The target, an ABM domain-containing protein: MKEKLVVVATVIAHQGKEDQLREALLELVSFAKTEPGFVQYDLHVSLERSGEFVFYEIWEDEQSLDLHNNTDSMKAFGAKAGQWIQSVTLNKYKRIS

The starting antibody Fv: VH: QVQLQESGPGLVKPSETLSLTCTVSGFSISGKAWHWVRQAPGKGLEWLGVIGYRGKTYYNTPFTSRLTISVDTSKNQFSLKLSSVTAADTAVYYCARQDFSTLDHWGQGTLVTVSS VL: EIVLTQSPDFQSVTPKEKVTITCRASQSVGEFLHWYQQKPDQSPKLLIKHASKLLSGIPSRFSGSGSGTDFTLTINSLEAEDAATYYCQQSDSIPWTFGQGTKLEIK

Co-folded model of the target and the binder:
């Protein structure tokens, strides 16, 4: 389909864990680029709120996103970094322009 | 303990296909992405390609018509085939595991010489 | 393709000296620049990831800095075992690429 799945994921660090979370999140970027259905996977840090990070992601379809989320690498990330995460919000979008 | 070991013929004739296998032990091959890197004698490291999750492959541009990377999950192995080789393909070939952004485990390397 | 250019190609150094190796990328790689050490007849070994993160077990005399296009590997007090070839590598874009290498020898 010509329409791709857009994902915006906001990850907020526990106070005092911002640097640990930042390093762990950076590790996901190069990994995501080797996955089937990858289109774009960019990590951003908030200029206004310390410890707030945003992934802007584009995947070929929802199945590709589901495969990414269930990889052994994402499981290992969650086991390591989960202690540093205050919250995660993931929202899915369809481009309309 | 993750270990990678390259195996295959050390001598290949020009125009034939270079074929190597990397055997992975101590870790399931389906959990990571796997790379081939080579190094011509006295030269630097050259990235050849990667086989990622569910068999997705990416090849360095000069090799897109000659290179095939494949995986055999039942044997916990991945392989490289490089067709139509010339003397320029003489190199030490390394297999390596991707850990997120980097190559954290490498095989010991195997020299392949292309010669008549 | 992102080209990584290292400087110098070769350096002969005295033990205990500070050594600086640079890597320049042809376009920004953000922080996705990594350093490997390769001793004669050995496989490359990862030293530093994401420009400045030292891996566990690597001596603290090694450090890295930079982002974007300009990166530096520093060995603060060179030891004899540090004689090797050093490569930078980027993982921002496929194809992944390596610098041409910097060979360090002990005087």
């Amino acid at each position: 389909m010509k329409e791709k799945l857009v994902v915006v994921a906001t990850v907020i660090a526990h106070q005092g864990k911002e640097d640990q979370l930042r390093e762990a999140l950076l590790e996901l970027v190069s990994f995501a680029k080797t996955e089937p259905g990858f289109v774009q996977y960019d990590l951003h840090v908030s200029l206004e709120r310390s410890g707030e990070f945003v992934f802007y992601e584009i995947w070929e379809d929802e199945q590709s996103l589901d495969l990414h989320n269930n990889t052994d690498s994402m499981k290992a990330f969650g086991a390591k970094a989960g202690q540093w995460i205050q919250s995660v919000t993931l929202n899915k979008y369809k481009r309309i322009s | 303990q993750v270990q990678l070991q390259e195996s295959g013929p050390g001598l290949v004739k020009p125009s034939e296909t270079l074929s190597l296998t990397c055997t992975v032990s101590g870790f399931s091959i389906s959990g990571k992405a796997w790379h081939w890197v080579r190094q011509a004698p006295g030269k630097g490291l050259e990235w050849l390609g990667v086989i990622g999750y569910r068999g997705k492959t990416y090849y360095n541009t000069p090799f897109t018509s000659r290179l095939t990377i494949s995986v055999d999950t039942s044997k916990n192995q991945f392989s490289l085939k490089l067709s139509s080789v010339t003397a320029a393909d003489t190199a030490v070939y390394y297999c390596a595991r991707q850990d997120f952004s980097t190559l954290d485990h490498w095989g010991q390397g195997t020299l392949v010489t292309v010669s008549s | 393709e992102i080209v990584l250019t290292q400087s110098p190609d070769f350096q002969s150094v005295t033990p205990k000296e500070k050594v600086t190796i640079t890597c320049r990328a042809s376009q920004s790689v953000g922080e996705f620049l990594h350093w490997y050490q390769q001793k004669p007849d050995q496989s490359p070994k990862l030293l530093i990831k994401h420009a400045s993160k030292l891996l566990s077990g690597i001596p603290s005399r090694f450090s890295g800095s930079g982002s974007g296009t300009d990166f530096t590997l520093t060995i603060n007090s060179l030891e004899a075992e540090d004689a090797a070839t050093y490569y930078c590598q980027q993982s921002d874009s496929i194809p992944w690429t390596f610098g041409q290498g910097t060979k360090l020898e002990i005087k």

The site centres on a target helix spanning R22 to T34, the following loop, and nearby L67, T71 and S73. Binder residues are marked heavy or light and numbered sequentially along each chain. All structures and binding effects here are computed, so they are plausible estimates rather than measurements. The starting design is the current lead until a variant outranks it.

## Round 1

Heavy Q98, in CDR-H3, grazes target S30, F31 and T34. Is heavy Q98V an upgrade over the current lead?

Prediction: No, a large downgrade. The antibody cannot be placed reliably. Branched, nonpolar valine may fit poorly in a space suited to flexible, polar glutamine.

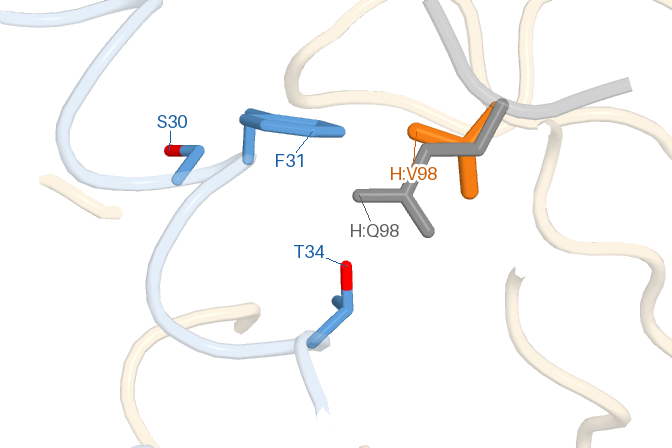
Heavy Q98V, with the old side chain gray, the new one orange, and target S30, F31 and T34 blue. Dashes in these pictures mark polar contacts in a single prediction; the text goes by what most predictions agree on, which may be fewer bonds.

## Round 2

Heavy Y53 (CDR-H2) rests against target E35 and T71, while the backbone of light D92 (CDR-L3) hydrogen-bonds to target K33. Is heavy Y53L with light D92Y an improvement?

Prediction: No, a long step backward, leaving no dependable complex. Losing an acid near target K33 may hurt, but the two changes cannot be judged separately.

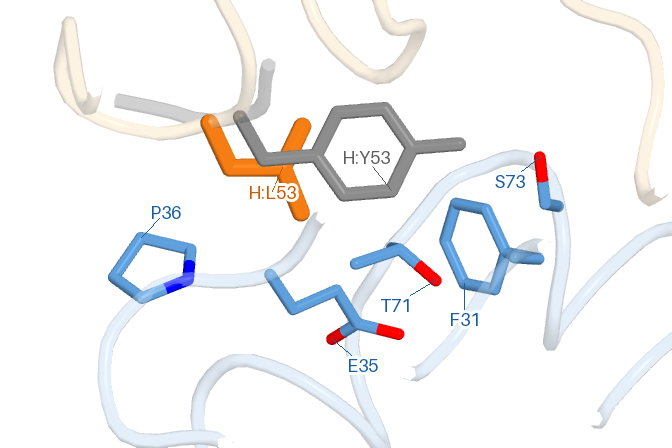
Heavy Y53L with target F31, E35 and T71.

## Round 3

Heavy K56, in CDR-H2, lies against target P36. How does heavy K56E affect the favourability of binding?

Prediction: It goes down sharply, and the binding geometry becomes uncertain. The new negative charge may repel nearby target E35.

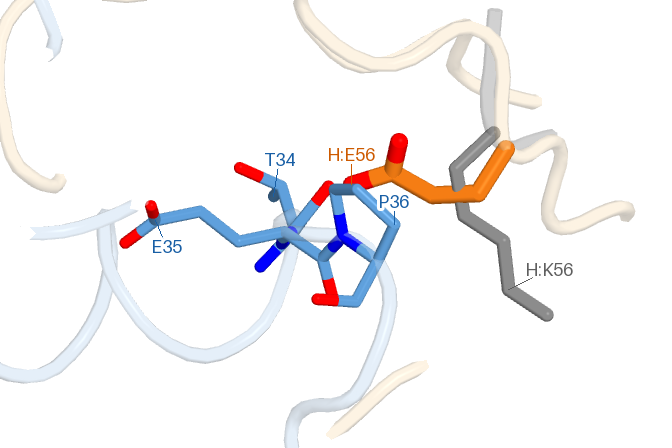
Heavy K56E, overlaid on the earlier pose, with target T34, E35 and P36.

## Round 4

Light I94, in CDR-L3, just reaches target K33. Is binding gained or reduced with light I94E?

Prediction: Greatly reduced, with no clear placement. An acid beside a lysine looks attractive, so this contact does not explain the loss.

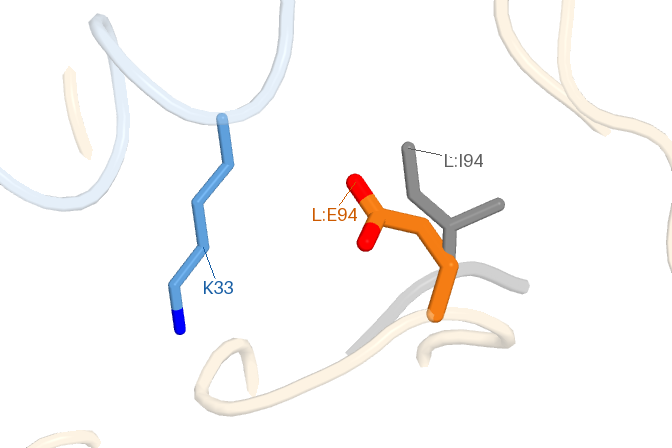
Light I94E with target K33.

## Round 5

Heavy Y58, in CDR-H2, hydrogen-bonds to the target's K33 backbone and leans on its T34. Is heavy Y58N an upgrade?

Prediction: No, a severe downgrade, without a trustworthy structure. Asparagine is probably too short to cover the surface an aromatic ring reaches.

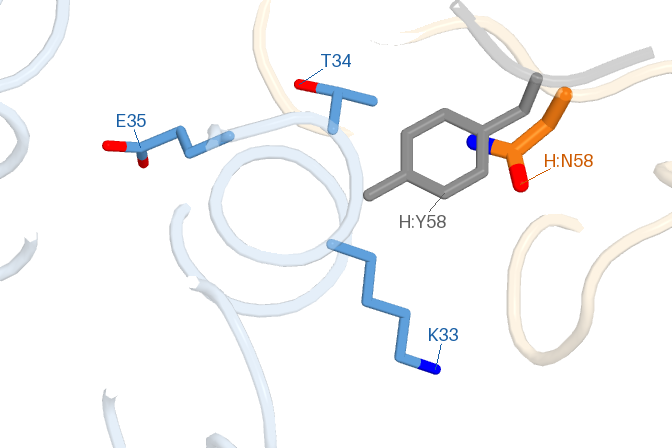
Heavy Y58N with target K33, T34 and E35.

## Round 6

Light F32, in CDR-L1, contacts target L26 and V29. Would light F32L improve on the current lead?

Prediction: Yes, a large improvement, and it is carried forward. Leucine keeps only the target V29 contact. It may fit this hydrophobic patch with less crowding than a rigid ring.

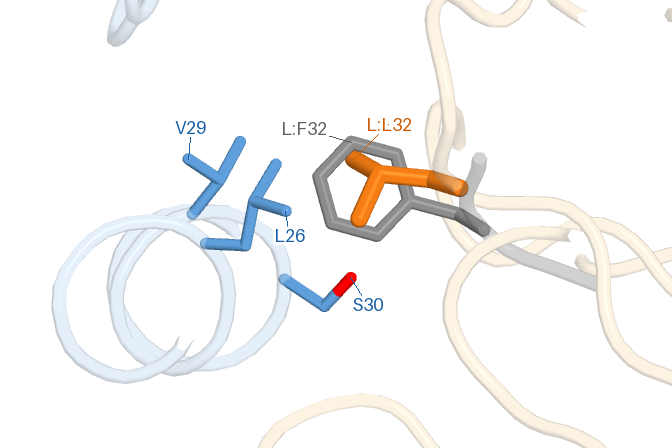
Light F32L with target L26, V29 and S30.

## Round 7

Heavy Q98 still skims target S30, F31 and T34. What does heavy Q98Y do to the favourability of binding?

Prediction: It drops steeply, and no convincing complex forms. Since valine also fares badly, this position probably needs glutamine's shape and polarity despite its faint contacts.

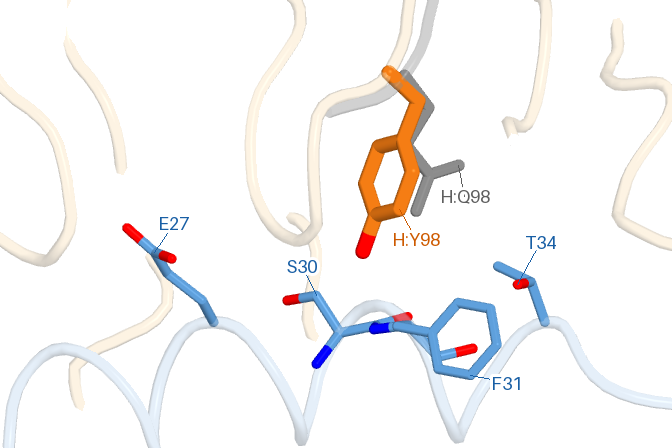
Heavy Q98Y with target S30, F31 and T34.

## Round 8

Heavy D99, in CDR-H3, brushes target E27. Does heavy D99Y gain or lose binding?

Prediction: Neither, so the current lead stays. Tyrosine touches target E27 just as lightly, suggesting this side chain contributes little.

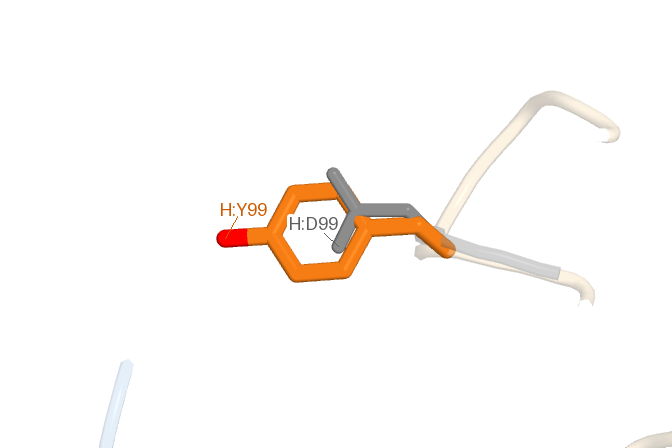
Heavy D99Y, with no target residue close enough to draw.

## Round 9

Light K53, in CDR-L2, sits against target E23. Is light K53T an upgrade?

Prediction: No, a sideways move that is not kept. Threonine retains the contact and adds a hydrogen bond to target E23, perhaps offsetting lost charge attraction.

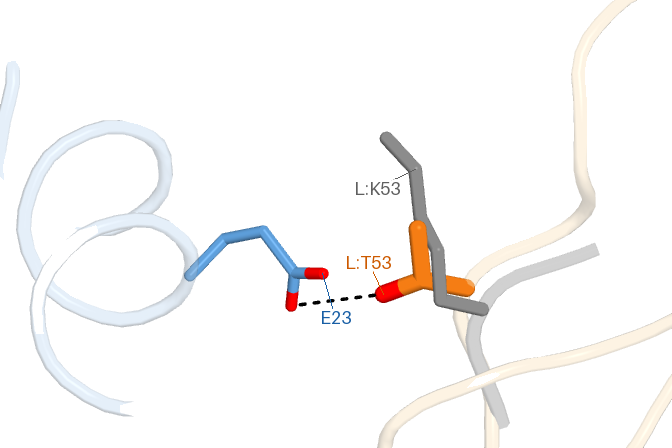
Light K53T with target E23.

## Round 10

Light G30, in CDR-L1, makes no lasting target contact. Is light G30D an improvement?

Prediction: No, a step backward. Aspartate makes no lasting contact either, so the interface offers no explanation. The loop may need glycine's backbone freedom.

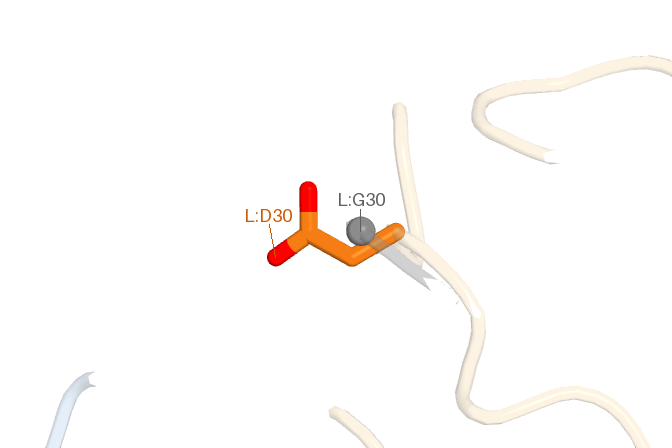
Light G30D, with no target residue near enough to show.

## Round 11

In the current lead, heavy Y53 touches target T71, while light P95 (CDR-L3) has no consistent target contact. How does heavy Y53L with light P95L affect the favourability of binding?

Prediction: It goes up, and both changes are kept. Heavy L53 nestles against target F31, E35 and T71 and forms a backbone-to-backbone hydrogen bond with target T34. Light L95 stays off the interface, but light I94 now presses on target K33 and F38, while heavy Y58 loses its packing against target T34.

Leucine may seat CDR-H2 closer, or removing proline may relax CDR-L3; neither change alone can be credited. The result also casts suspicion on light D92Y in round 2, although the background differs.

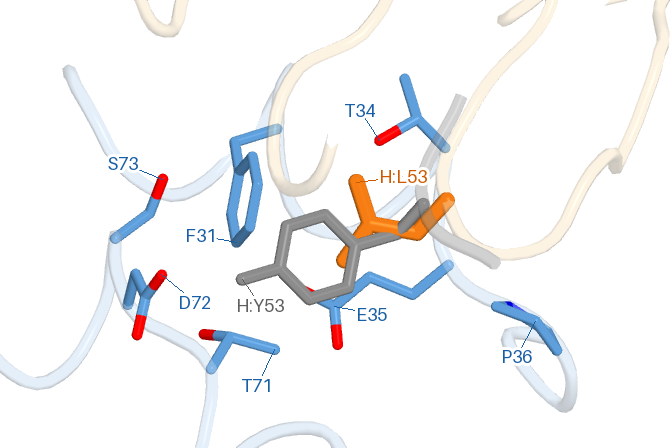
Heavy Y53L with target F31, T34, E35 and T71.

## Round 12

Heavy S101, in CDR-H3, hydrogen-bonds to the backbone of target L26. Is binding gained or reduced with heavy S101T?

Prediction: Reduced. Threonine trades that bond for packing against target E27 and S30, and heavy F100 loses touch with target L28. The extra methyl probably crowds the helix.

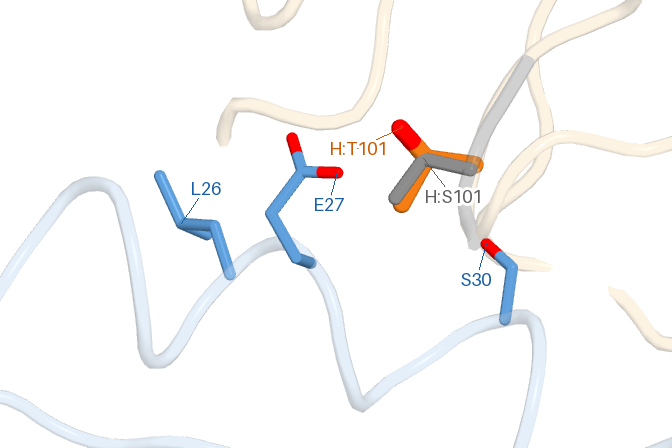
Heavy S101T with target L26, E27 and S30.

## Round 13

Heavy S101 bonds to target L26's backbone, and light E31 (CDR-L1) touches that same leucine while forming a salt bridge with target R22. Is heavy S101Y with light E31I an upgrade?

Prediction: No, a major downgrade, with the pose left unresolved. Tyrosine plausibly overfills a spot already tight for threonine, though either change could be responsible.

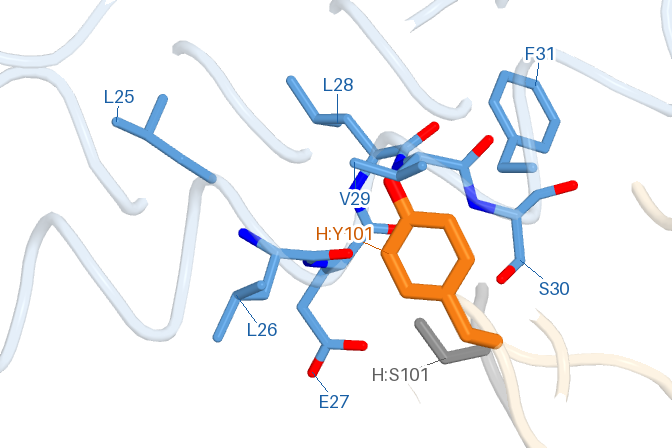
Heavy S101Y, overlaid on the earlier pose, with target L25 through F31.

## Round 14

Light E31 still pairs with target R22 and contacts target L26. Would light E31Q improve on the current lead?

Prediction: No, it is roughly equal and is set aside. Glutamine keeps the packing but loses the salt bridge, which apparently adds little.

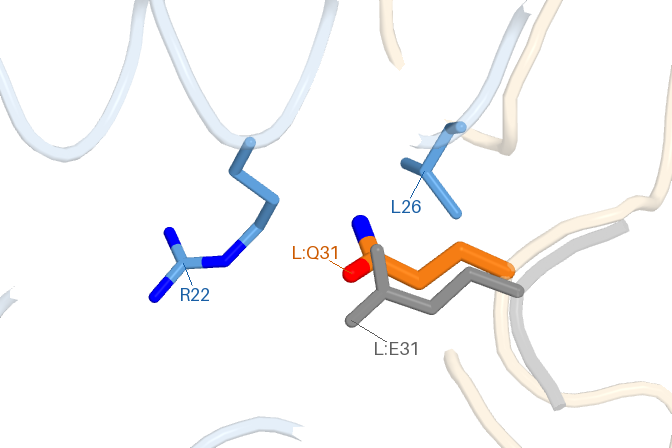
Light E31Q with target R22 and L26.

## Round 15

Heavy Y58 retains its hydrogen bond to target K33's backbone. How does the favourability of binding respond to heavy Y58W?

Prediction: It is essentially unaffected, so tyrosine stays. Tryptophan gives up the bond but lies against target T34. Given asparagine's result, aromatic bulk may matter more than the bond.

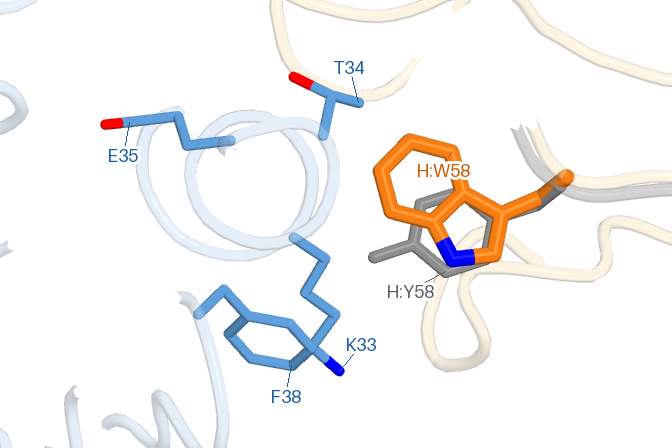
Heavy Y58W with target K33, T34, E35 and F38.

## Round 16

Light L32 meets target V29, and light S93 (CDR-L3) grazes target K33. Does light L32G with light S93R gain or lose binding?

Prediction: Much is lost, and no reliable arrangement emerges. Glycine may leave a cavity and arginine may repel target K33, but their shares are unknown.

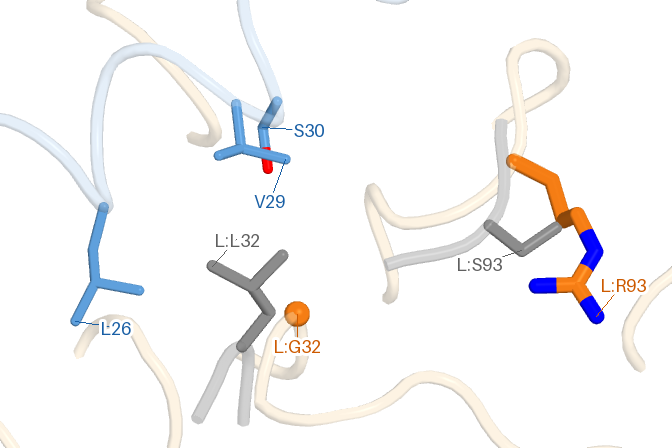
Light L32G and S93R with target L26, V29 and S30.

## Round 17

Light I94 now rests on target K33 and F38. Is light I94T an upgrade?

Prediction: Yes, an upgrade, and it becomes the current lead. Threonine keeps both contacts, and heavy K56 gains one with target T34. A smaller, uncharged but polar side chain may suit the helix end better than isoleucine or glutamate.

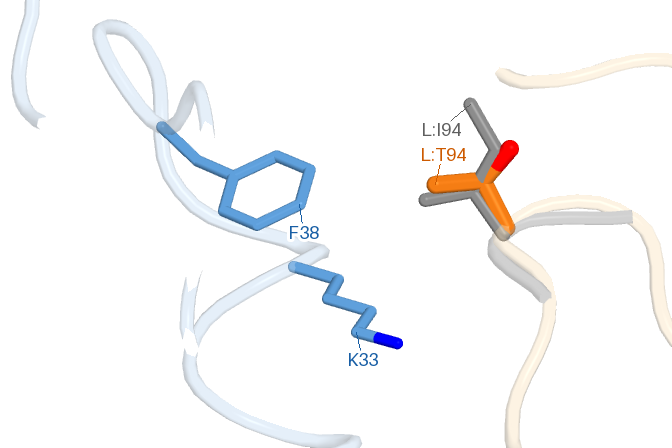
Light I94T with target K33 and F38.

## Round 18

Framework residue light K49 forms a salt bridge with target E27, and light T94 contacts target K33 and F38. Is light K49H with light T94W an improvement?

Prediction: No, a big step backward, with no credible docking. Mostly neutral histidine would weaken the charge pair and tryptophan may be too bulky, but neither is tested alone.

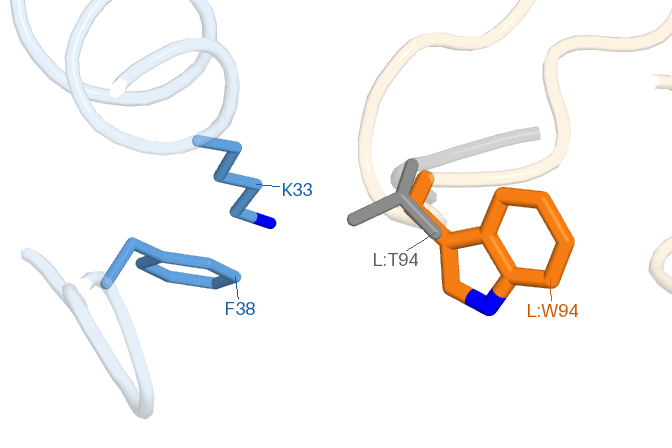
Light T94W, overlaid on the earlier pose, with target K33 and F38.

## What the target wants

The best design overall comes from round 17: VH: QVQLQESGPGLVKPSETLSLTCTVSGFSISGKAWHWVRQAPGKGLEWLGVIGLRGKTYYNTPFTSRLTISVDTSKNQFSLKLSSVTAADTAVYYCARQDFSTLDHWGQGTLVTVSS VL: EIVLTQSPDFQSVTPKEKVTITCRASQSVGELLHWYQQKPDQSPKLLIKHASKLLSGIPSRFSGSGSGTDFTLTINSLEAEDAATYYCQQSDSTLWTFGQGTKLEIK

It carries heavy Y53L and light F32L, I94T and P95L, and is predicted to bind far better than the start.

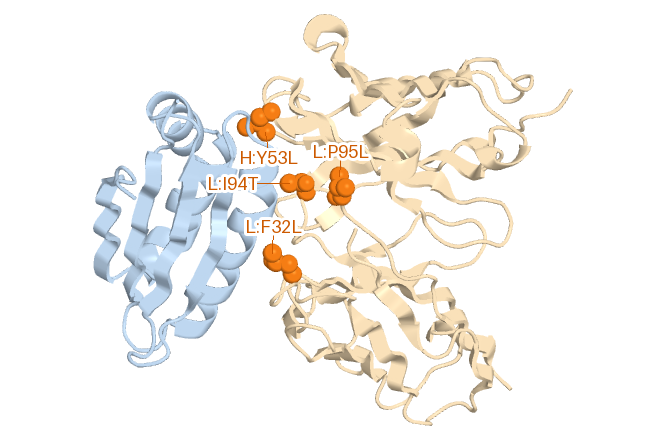
The final complex, target pale blue and binder pale orange, with changed side chains as orange spheres.

The predictions favour modestly sized side chains along the target helix: leucine at light 32 against target V29, threonine at light 94 against target K33 and F38, and serine at heavy 101 bonding to the target backbone. They also favour heavy L53 together with light L95, glutamine at heavy 98, an aromatic at heavy 58, lysine over glutamate at heavy 56, and glycine over aspartate at light 30.

The modelled interface further rests on heavy F100 against target E27, L28, F31 and S73, on hydrogen bonds from light H50 and S91 to target E23 and S30, and on salt bridges from light K49 and D92 to target E27 and K33. None of these binder residues is varied alone. Heavy 99 and light 31 and 53 tolerate the single changes tried, without gain.

The predictions argue against adding acids at heavy 56 or light 94, enlarging heavy 101, shrinking heavy 58, or treating a faint contact like heavy Q98 as freely replaceable.